Side-chain recognition between a minibinder and a Digitaria exilis protein

The starting design is an 87-residue minibinder that lays a short strand alongside a strand of its target, with two helices closing around the pair. The target is a bifunctional inhibitor/plant lipid transfer protein/seed storage helical domain-containing protein from Digitaria exilis, possibly a single domain of it.

Target sequence: MLVLAVGVSVQVTGVKNIGCRNSEKQRILHDCARLLRHDDLPIIVGRDSLCCCAVRAVPHKNMTCIAGLLTDAEKKLHSADKIQRLEPLC

Starting binder: GEEEEEENLNLVVLSSKEARFYELILDELENAYPSSEKEFRRAIKRLIKKAKKHISKRSARRLERIFLKNLKSYYKYVKKRQKAKQQ

Structure prediction before any mutation:
């Protein structure tokens, strides 16, 4: 019956829940806070920073998953696009 | 386009020490209250000169390039933060 699950919808895949945890999101929002503001500043990060440590702690550095966990309130304070850009930087 | 993010200087990885001084300089700039972009540029150069006492000349130049290549963006950011804080 797994075949039917694959054919149903994107909801069945739940990729954002499989690849990352809410605690990992919270760590990233805390440790990368200055990088995630909605501004036109460059993304400047230290490879050994607490921010990059938090990114590397997520399986496969799956920042798409982390961005998917953002609430509407969190999206107002933090750029989902900048979160995703952390993946190749860290 | 409205969402163009193609600049390599906007995606920079720094060493731990460089990153620490980048943050220190940015914090100082946020509290400098520059009255003009020219004054802001001078503040950047002054803070870079001070940083050279603690980081290599190469690292200081790298930080300087980041700030000066993005001068208008950093100045706009600082002015926005000052407006939000209210004197």
């Amino acid at each position: 019956m797994l075949v039917l699950a694959v054919g149903v919808s994107v909801q069945v895949t739940g990729v954002k829940n499989i690849g990352c945890r809410n605690s990992e999101k919270q760590r990233i929002l805390h440790d990368c806070a200055r990088l995630l503001r909605h501004d036109d500043l460059p993304i400047i990060v230290g490879r050994d920073s607490l921010c990059c440590c938090a990114v590397r702690a997520v399986p496969h550095k799956n920042m798409t998953c982390i961005a998917g966990l953002l609430t509407d309130a969190e999206k107002k304070l933090h750029s989902a696009d900048k979160i995703q850009r952390l993946e190749p930087l860290c | 386009g409205e969402e163009e993010e193609e600049e390599n200087l906007n995606l920079v990885v720094l060493s731990s020490k460089e990153a620490r001084f980048y943050e220190l300089i940015l914090d100082e700039l946020e509290n400098a209250y520059p009255s003009s972009e020219k004054e802001f540029r001078r503040a950047i150069k002054r803070l870079i000169k001070k940083a050279k006492k603690h980081i290599s000349k190469r690292s200081a130049r790298r930080l300087e390039r980041i700030f000066l290549k993005n001068l208008k963006s950093y100045y706009k950011y600082v002015k926005k933060r000052q407006k939000a804080k209210q004197q």

All structures and binding effects described here come from computation, not from measurement.

Binder residues Asn10, Val12 and Leu14 form backbone hydrogen bonds with the target's Ile43, Val45 and Arg47. The target's Ile44 lies against the binder's Val12, Leu14, Tyr22 and Ile66. The binder's first helix forms salt bridges with target Arg34, and its third helix covers the target loop from Arg37 to Pro42. Each design carries one or two swaps on the parent sequence, the best binder found up to that point.

1. The predicted consequence of S16Y is preserved binding. Ser16, in the binder's first helix, only grazes target Asp48, and tyrosine makes no lasting contact, so little seems to be gained or lost. The parent sequence stays.

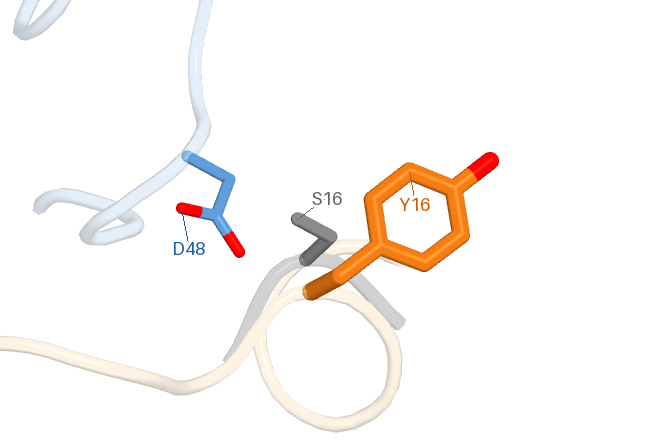
S16Y near target Asp48, with the old side chain in gray, the new one in orange and target residues in blue. Each close-up shows one of several predicted models, with close polar atoms joined by dashes; the text goes by what most predictions agree on, which may be fewer bonds.

2. The binder bearing Y22W and D27E is predicted to stick far less well than the parent sequence. In the first helix, Tyr22 rests on target Ile44 and Asp27 pairs with target Arg34. Both swaps keep the general chemistry but add size, and no reliable placement emerges. Their effects cannot be separated, and both are dropped.

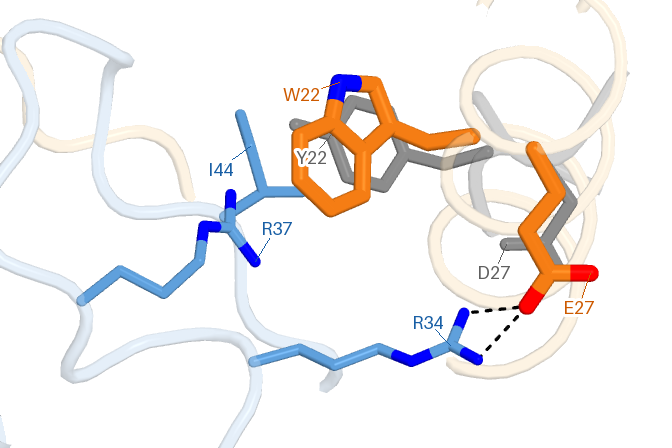
Y22W and D27E with target Arg34, Arg37 and Ile44.

3. The modelled effect of Y22D with L26Q is strongly detrimental. Aspartate replaces the ring against target Ile44 with a charge, while glutamine replaces a leucine that just brushes target Arg37. The complex has no dependable arrangement. Lost hydrophobic cover is a plausible cause, though neither swap is tested alone, and neither is kept.

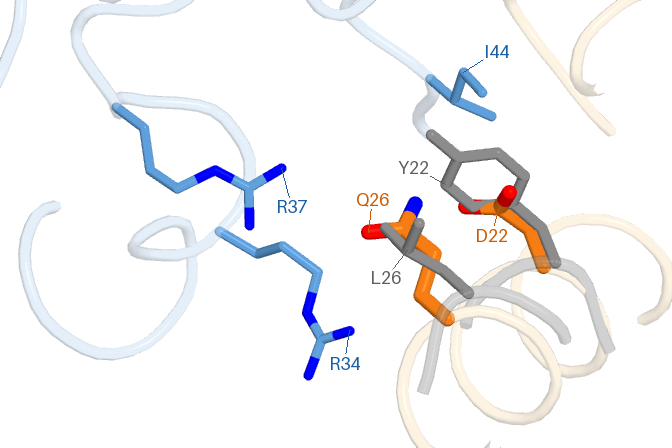
Y22D and L26Q with target Arg34, Arg37 and Ile44.

4. V13A leads to greatly strengthened binding in the prediction. Val13, on the binder's strand, lies against target Arg47 and Leu89. Alanine keeps both contacts and adds a backbone hydrogen bond to that arginine, perhaps because the smaller side chain lets the chains settle closer. This design becomes the parent sequence.

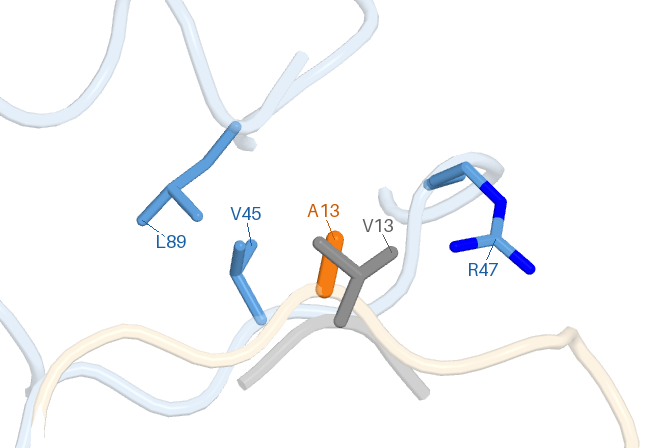
V13A with target Val45, Arg47 and Leu89.

5. With Y22L, the binder is expected to hold the target far more weakly than the parent sequence does. Tyrosine's contact with target Ile44 gives way to an uncertain placement of the whole binder. Hydrophobic character alone therefore seems insufficient here, and the ring's shape or its hydroxyl may matter. Tyr22 stays.

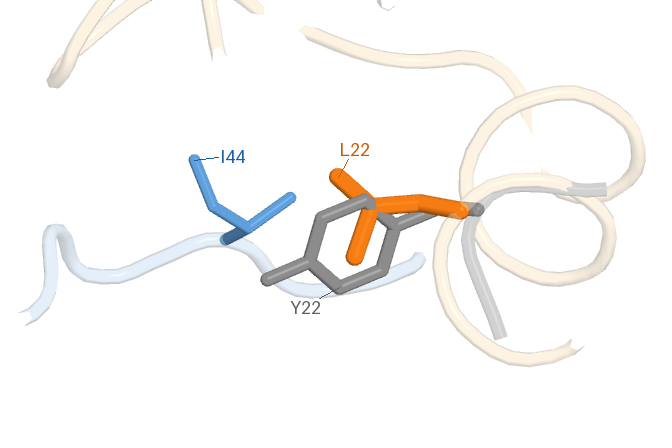
Y22L beside target Ile44, with the variant laid onto the earlier design's pose.

6. The effect of N10L on predicted binding is highly unfavorable. This loop residue just before the binder's strand keeps its backbone hydrogen bond to target Ile43, so the contacts do not explain the loss. Asparagine may support the local backbone shape in a way leucine cannot, and it is retained.

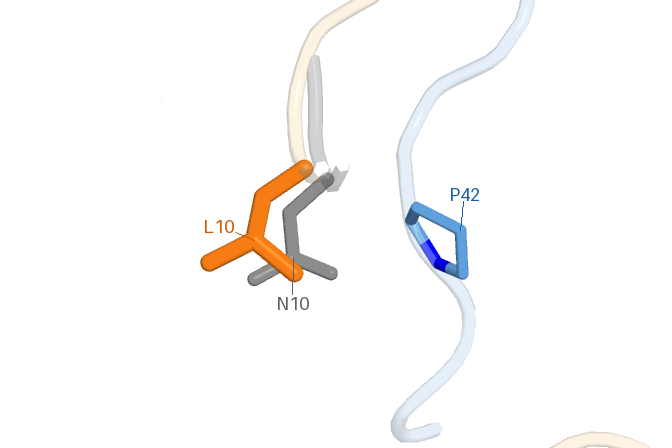
N10L beside target Pro42.

7. Together, N10W and A19S give much weaker computed binding. Tryptophan keeps the backbone bond to target Ile43 and adds contact with target Pro42, while serine in the first helix skims target Gly46 as alanine does. The added contact evidently does not ensure a better interface, and the pair is discarded.

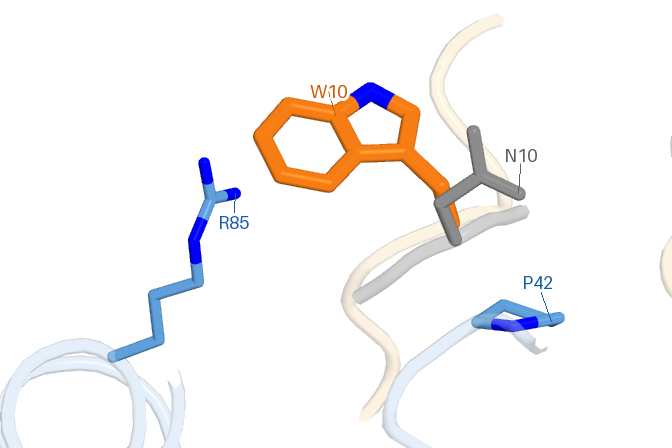
N10W with target Pro42 and Arg85.

8. The binder bearing E23R and S73N is predicted to stick far worse than the parent sequence. Glu23 forms a salt bridge with target Arg34, and Ser73, in the third helix, rests against target Asp40. The variant finds no convincing position. Repulsion between two arginines is a likely contributor, although the asparagine may share responsibility. Neither swap carries forward.

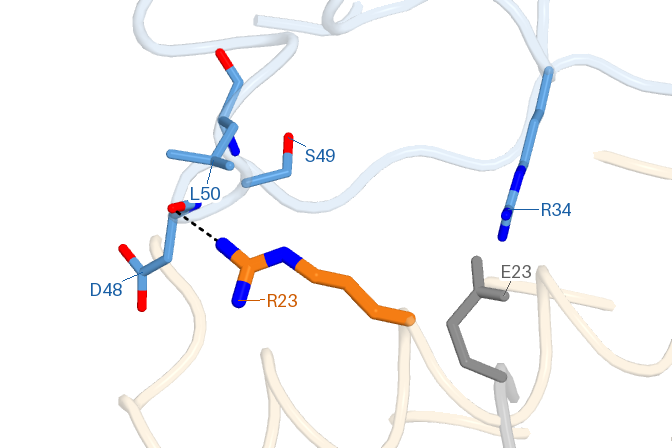
E23R with target Arg34, Asp48, Ser49 and Leu50.

9. The modelled consequence of L14K is severely weakened binding. Leu14 covers target Ile44 and bonds through its backbone to target Val45 and Arg47, whereas lysine holds no stable contact. The binder shifts: its Ala13 now pairs with target Val45, and its Asn10 and Leu11 lose target Ile43. A charge seems poorly suited to this hydrophobic spot, and leucine stays.

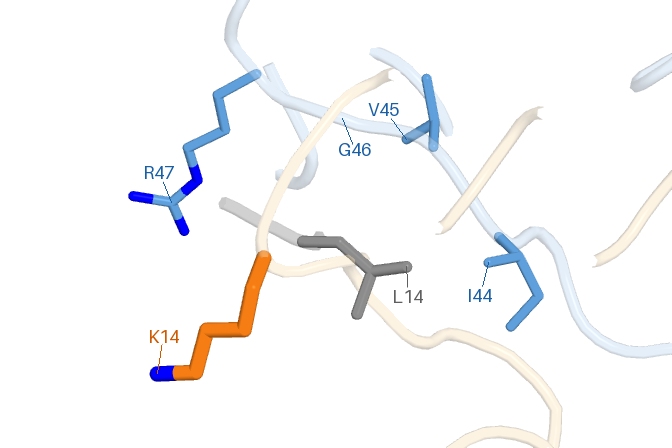
L14K with target Ile44, Val45, Gly46 and Arg47.

10. V12W with S73H has a detrimental effect on predicted binding. Tryptophan keeps valine's backbone bonds to target Ile43 and Val45 and its contact with target Ile44, and histidine still meets target Asp40. The contacts offer no explanation, though either larger side chain could strain the fit. The parent sequence is unchanged.

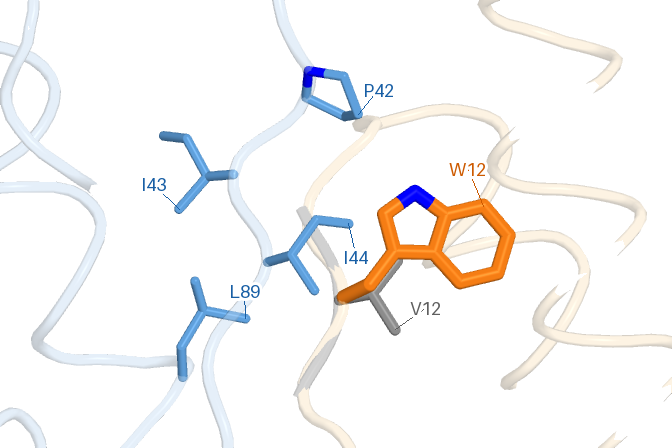
V12W with target Pro42, Ile43, Ile44 and Leu89.

11. Carrying A19P, the binder is expected to stick much less well than the parent sequence. Proline presses on target Gly46, which alanine hardly reaches, but a hydrogen bond that the parent sequence makes from Ser16 to target Asp48 disappears. Proline lacks a backbone NH and may distort the first helix. Alanine is kept.

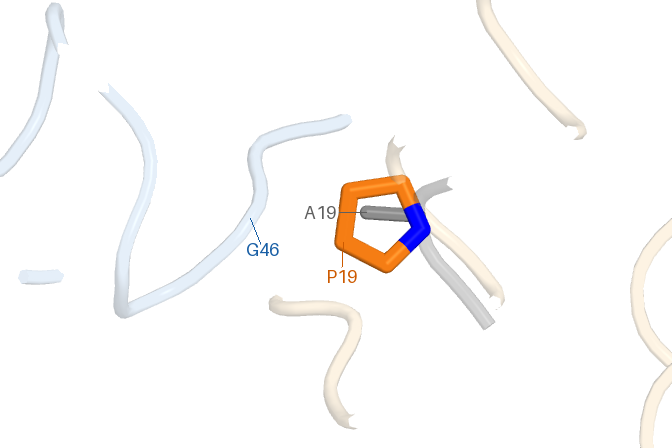
A19P beside target Gly46.

12. The predicted result of L11Q with Y77H is strengthened binding. On the strand, Leu11 lies against target Ile43, Arg85 and Leu89. Glutamine keeps the leucine contact and hydrogen-bonds to the arginine, which also gains a bond to the backbone of binder Asn10. In the third helix, histidine retains tyrosine's contact with target Leu41 but not with target Arg37. The new polar bonds may explain the gain, but the swaps are not separated, and both enter the parent sequence.

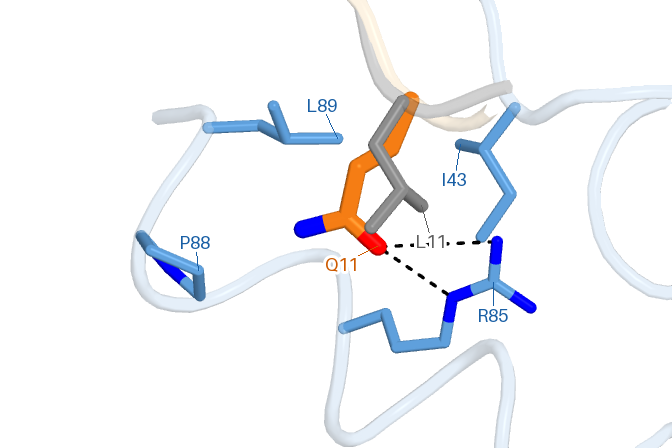
L11Q with target Ile43, Arg85, Pro88 and Leu89.

13. The computed effect of N10I with E23I is strongly detrimental. Asn10's backbone bonds to target Ile43 and Arg85 vanish, as does Glu23's salt bridge to target Arg34, and neither isoleucine finds a lasting partner. Binder Gln11 also loses its bond to target Arg85. Either swap could drive the decline, and both are set aside.

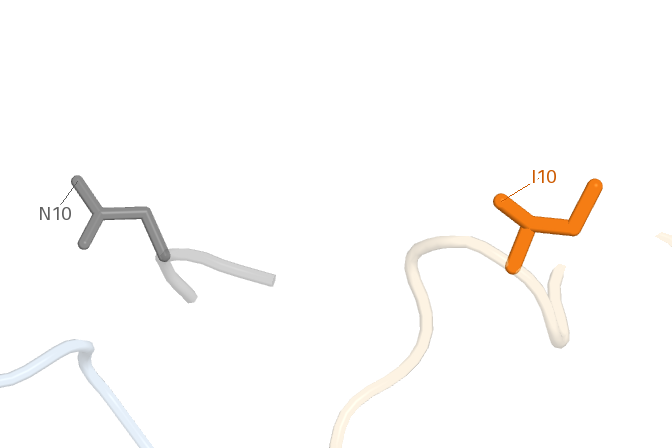
N10I, with the old binder laid onto the new pose and no target residue close enough to draw.

14. The binder bearing Q11V is predicted to stick far worse than the parent sequence. Valine still touches target Leu89, but target Arg85 loses its bonds to both binder position 11 and the Asn10 backbone. This single swap supports the inference that glutamine's reach and amide group suit the arginine. Gln11 stays.

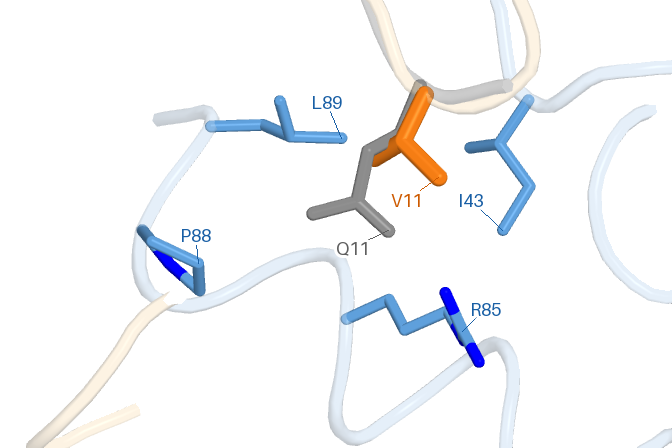
Q11V with target Ile43, Arg85, Pro88 and Leu89.

15. E6G with K83A leaves modelled binding about the same. Neither the loop position near the binder's start nor the one late in its third helix makes persistent target contact, before or after, which probably explains the tolerance. The parent sequence is retained.

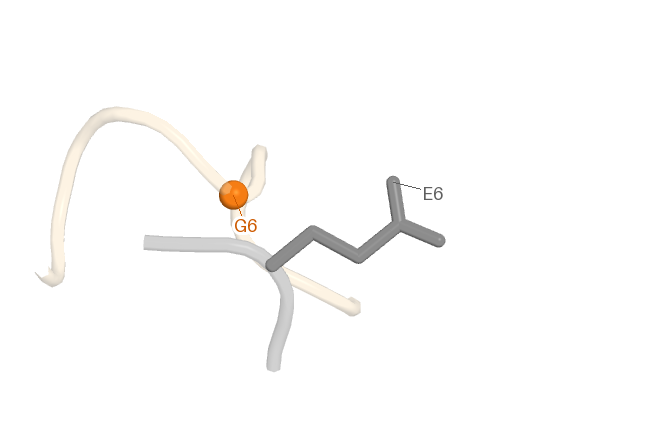
E6G, with the old binder laid onto the new pose and no target residue near enough to draw.

16. The effect of L14F with S16Y on predicted binding is highly unfavorable. Phenylalanine keeps leucine's backbone bonds and its contact with target Ile44. Tyrosine gives up Ser16's hydrogen bond to target Asp48, and binder Ser73 loses its bond to the backbone of target Asp40. The neutral result in design 1 casts suspicion on phenylalanine's bulk, but Ser16 had no such bond to lose there, so the cause remains open. Neither swap is kept.

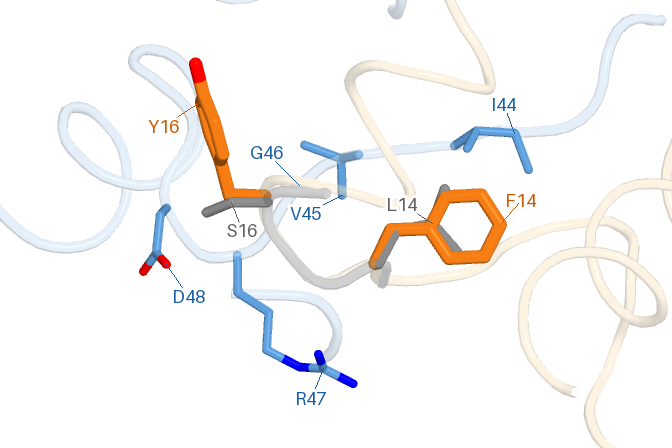
L14F and S16Y with target Ile44, Val45, Gly46, Arg47 and Asp48.

The best binder overall is design 12, which carries V13A, L11Q and Y77H. Its interface is modelled with confidence, and it is predicted to bind far better than the starting design.

Final sequence: GEEEEEENLNQVALSSKEARFYELILDELENAYPSSEKEFRRAIKRLIKKAKKHISKRSARRLERIFLKNLKSYYKHVKKRQKAKQQ

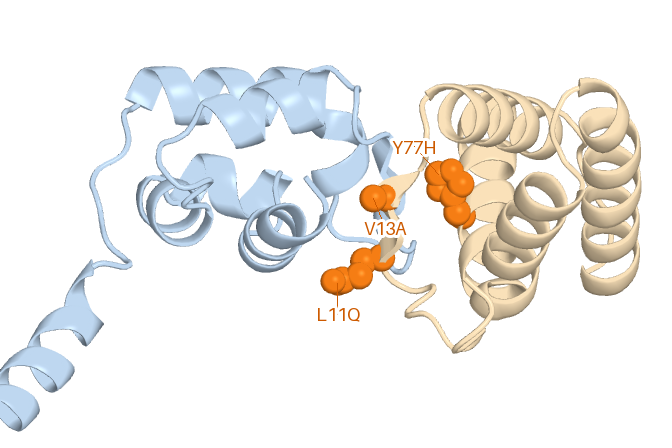
The whole final complex, with the target in pale blue, the binder in pale orange and the side chains that differ from the start as orange spheres.

The predictions favor a binder whose residues 10 to 14 pair backbone to backbone with the target's Ile43 to Arg47 stretch. Along this segment they prefer asparagine at 10, glutamine at 11 to meet target Arg85, and a small alanine at 13 beside target Arg47 and Leu89. Target Ile44 is best covered, among the variants tried, by binder Val12, Leu14 and Tyr22, together with the untested Ile66.

Around this core, the favored design pairs Glu23 with target Arg34, Ser16 with target Asp48, and Ser73 and Lys76 with target Asp40, while its Asn70, Tyr74 and His77 cover target Leu41 and Pro42. The individual worth of these outer contacts is less certain.

The predictions argue against hydrophobic replacements at binder position 10, valine at 11, lysine at 14, proline at 19 and any tested substitute for Tyr22. Larger rings around target Ile44 and a positive charge facing target Arg34 also look unfavorable, though that evidence comes only from paired swaps.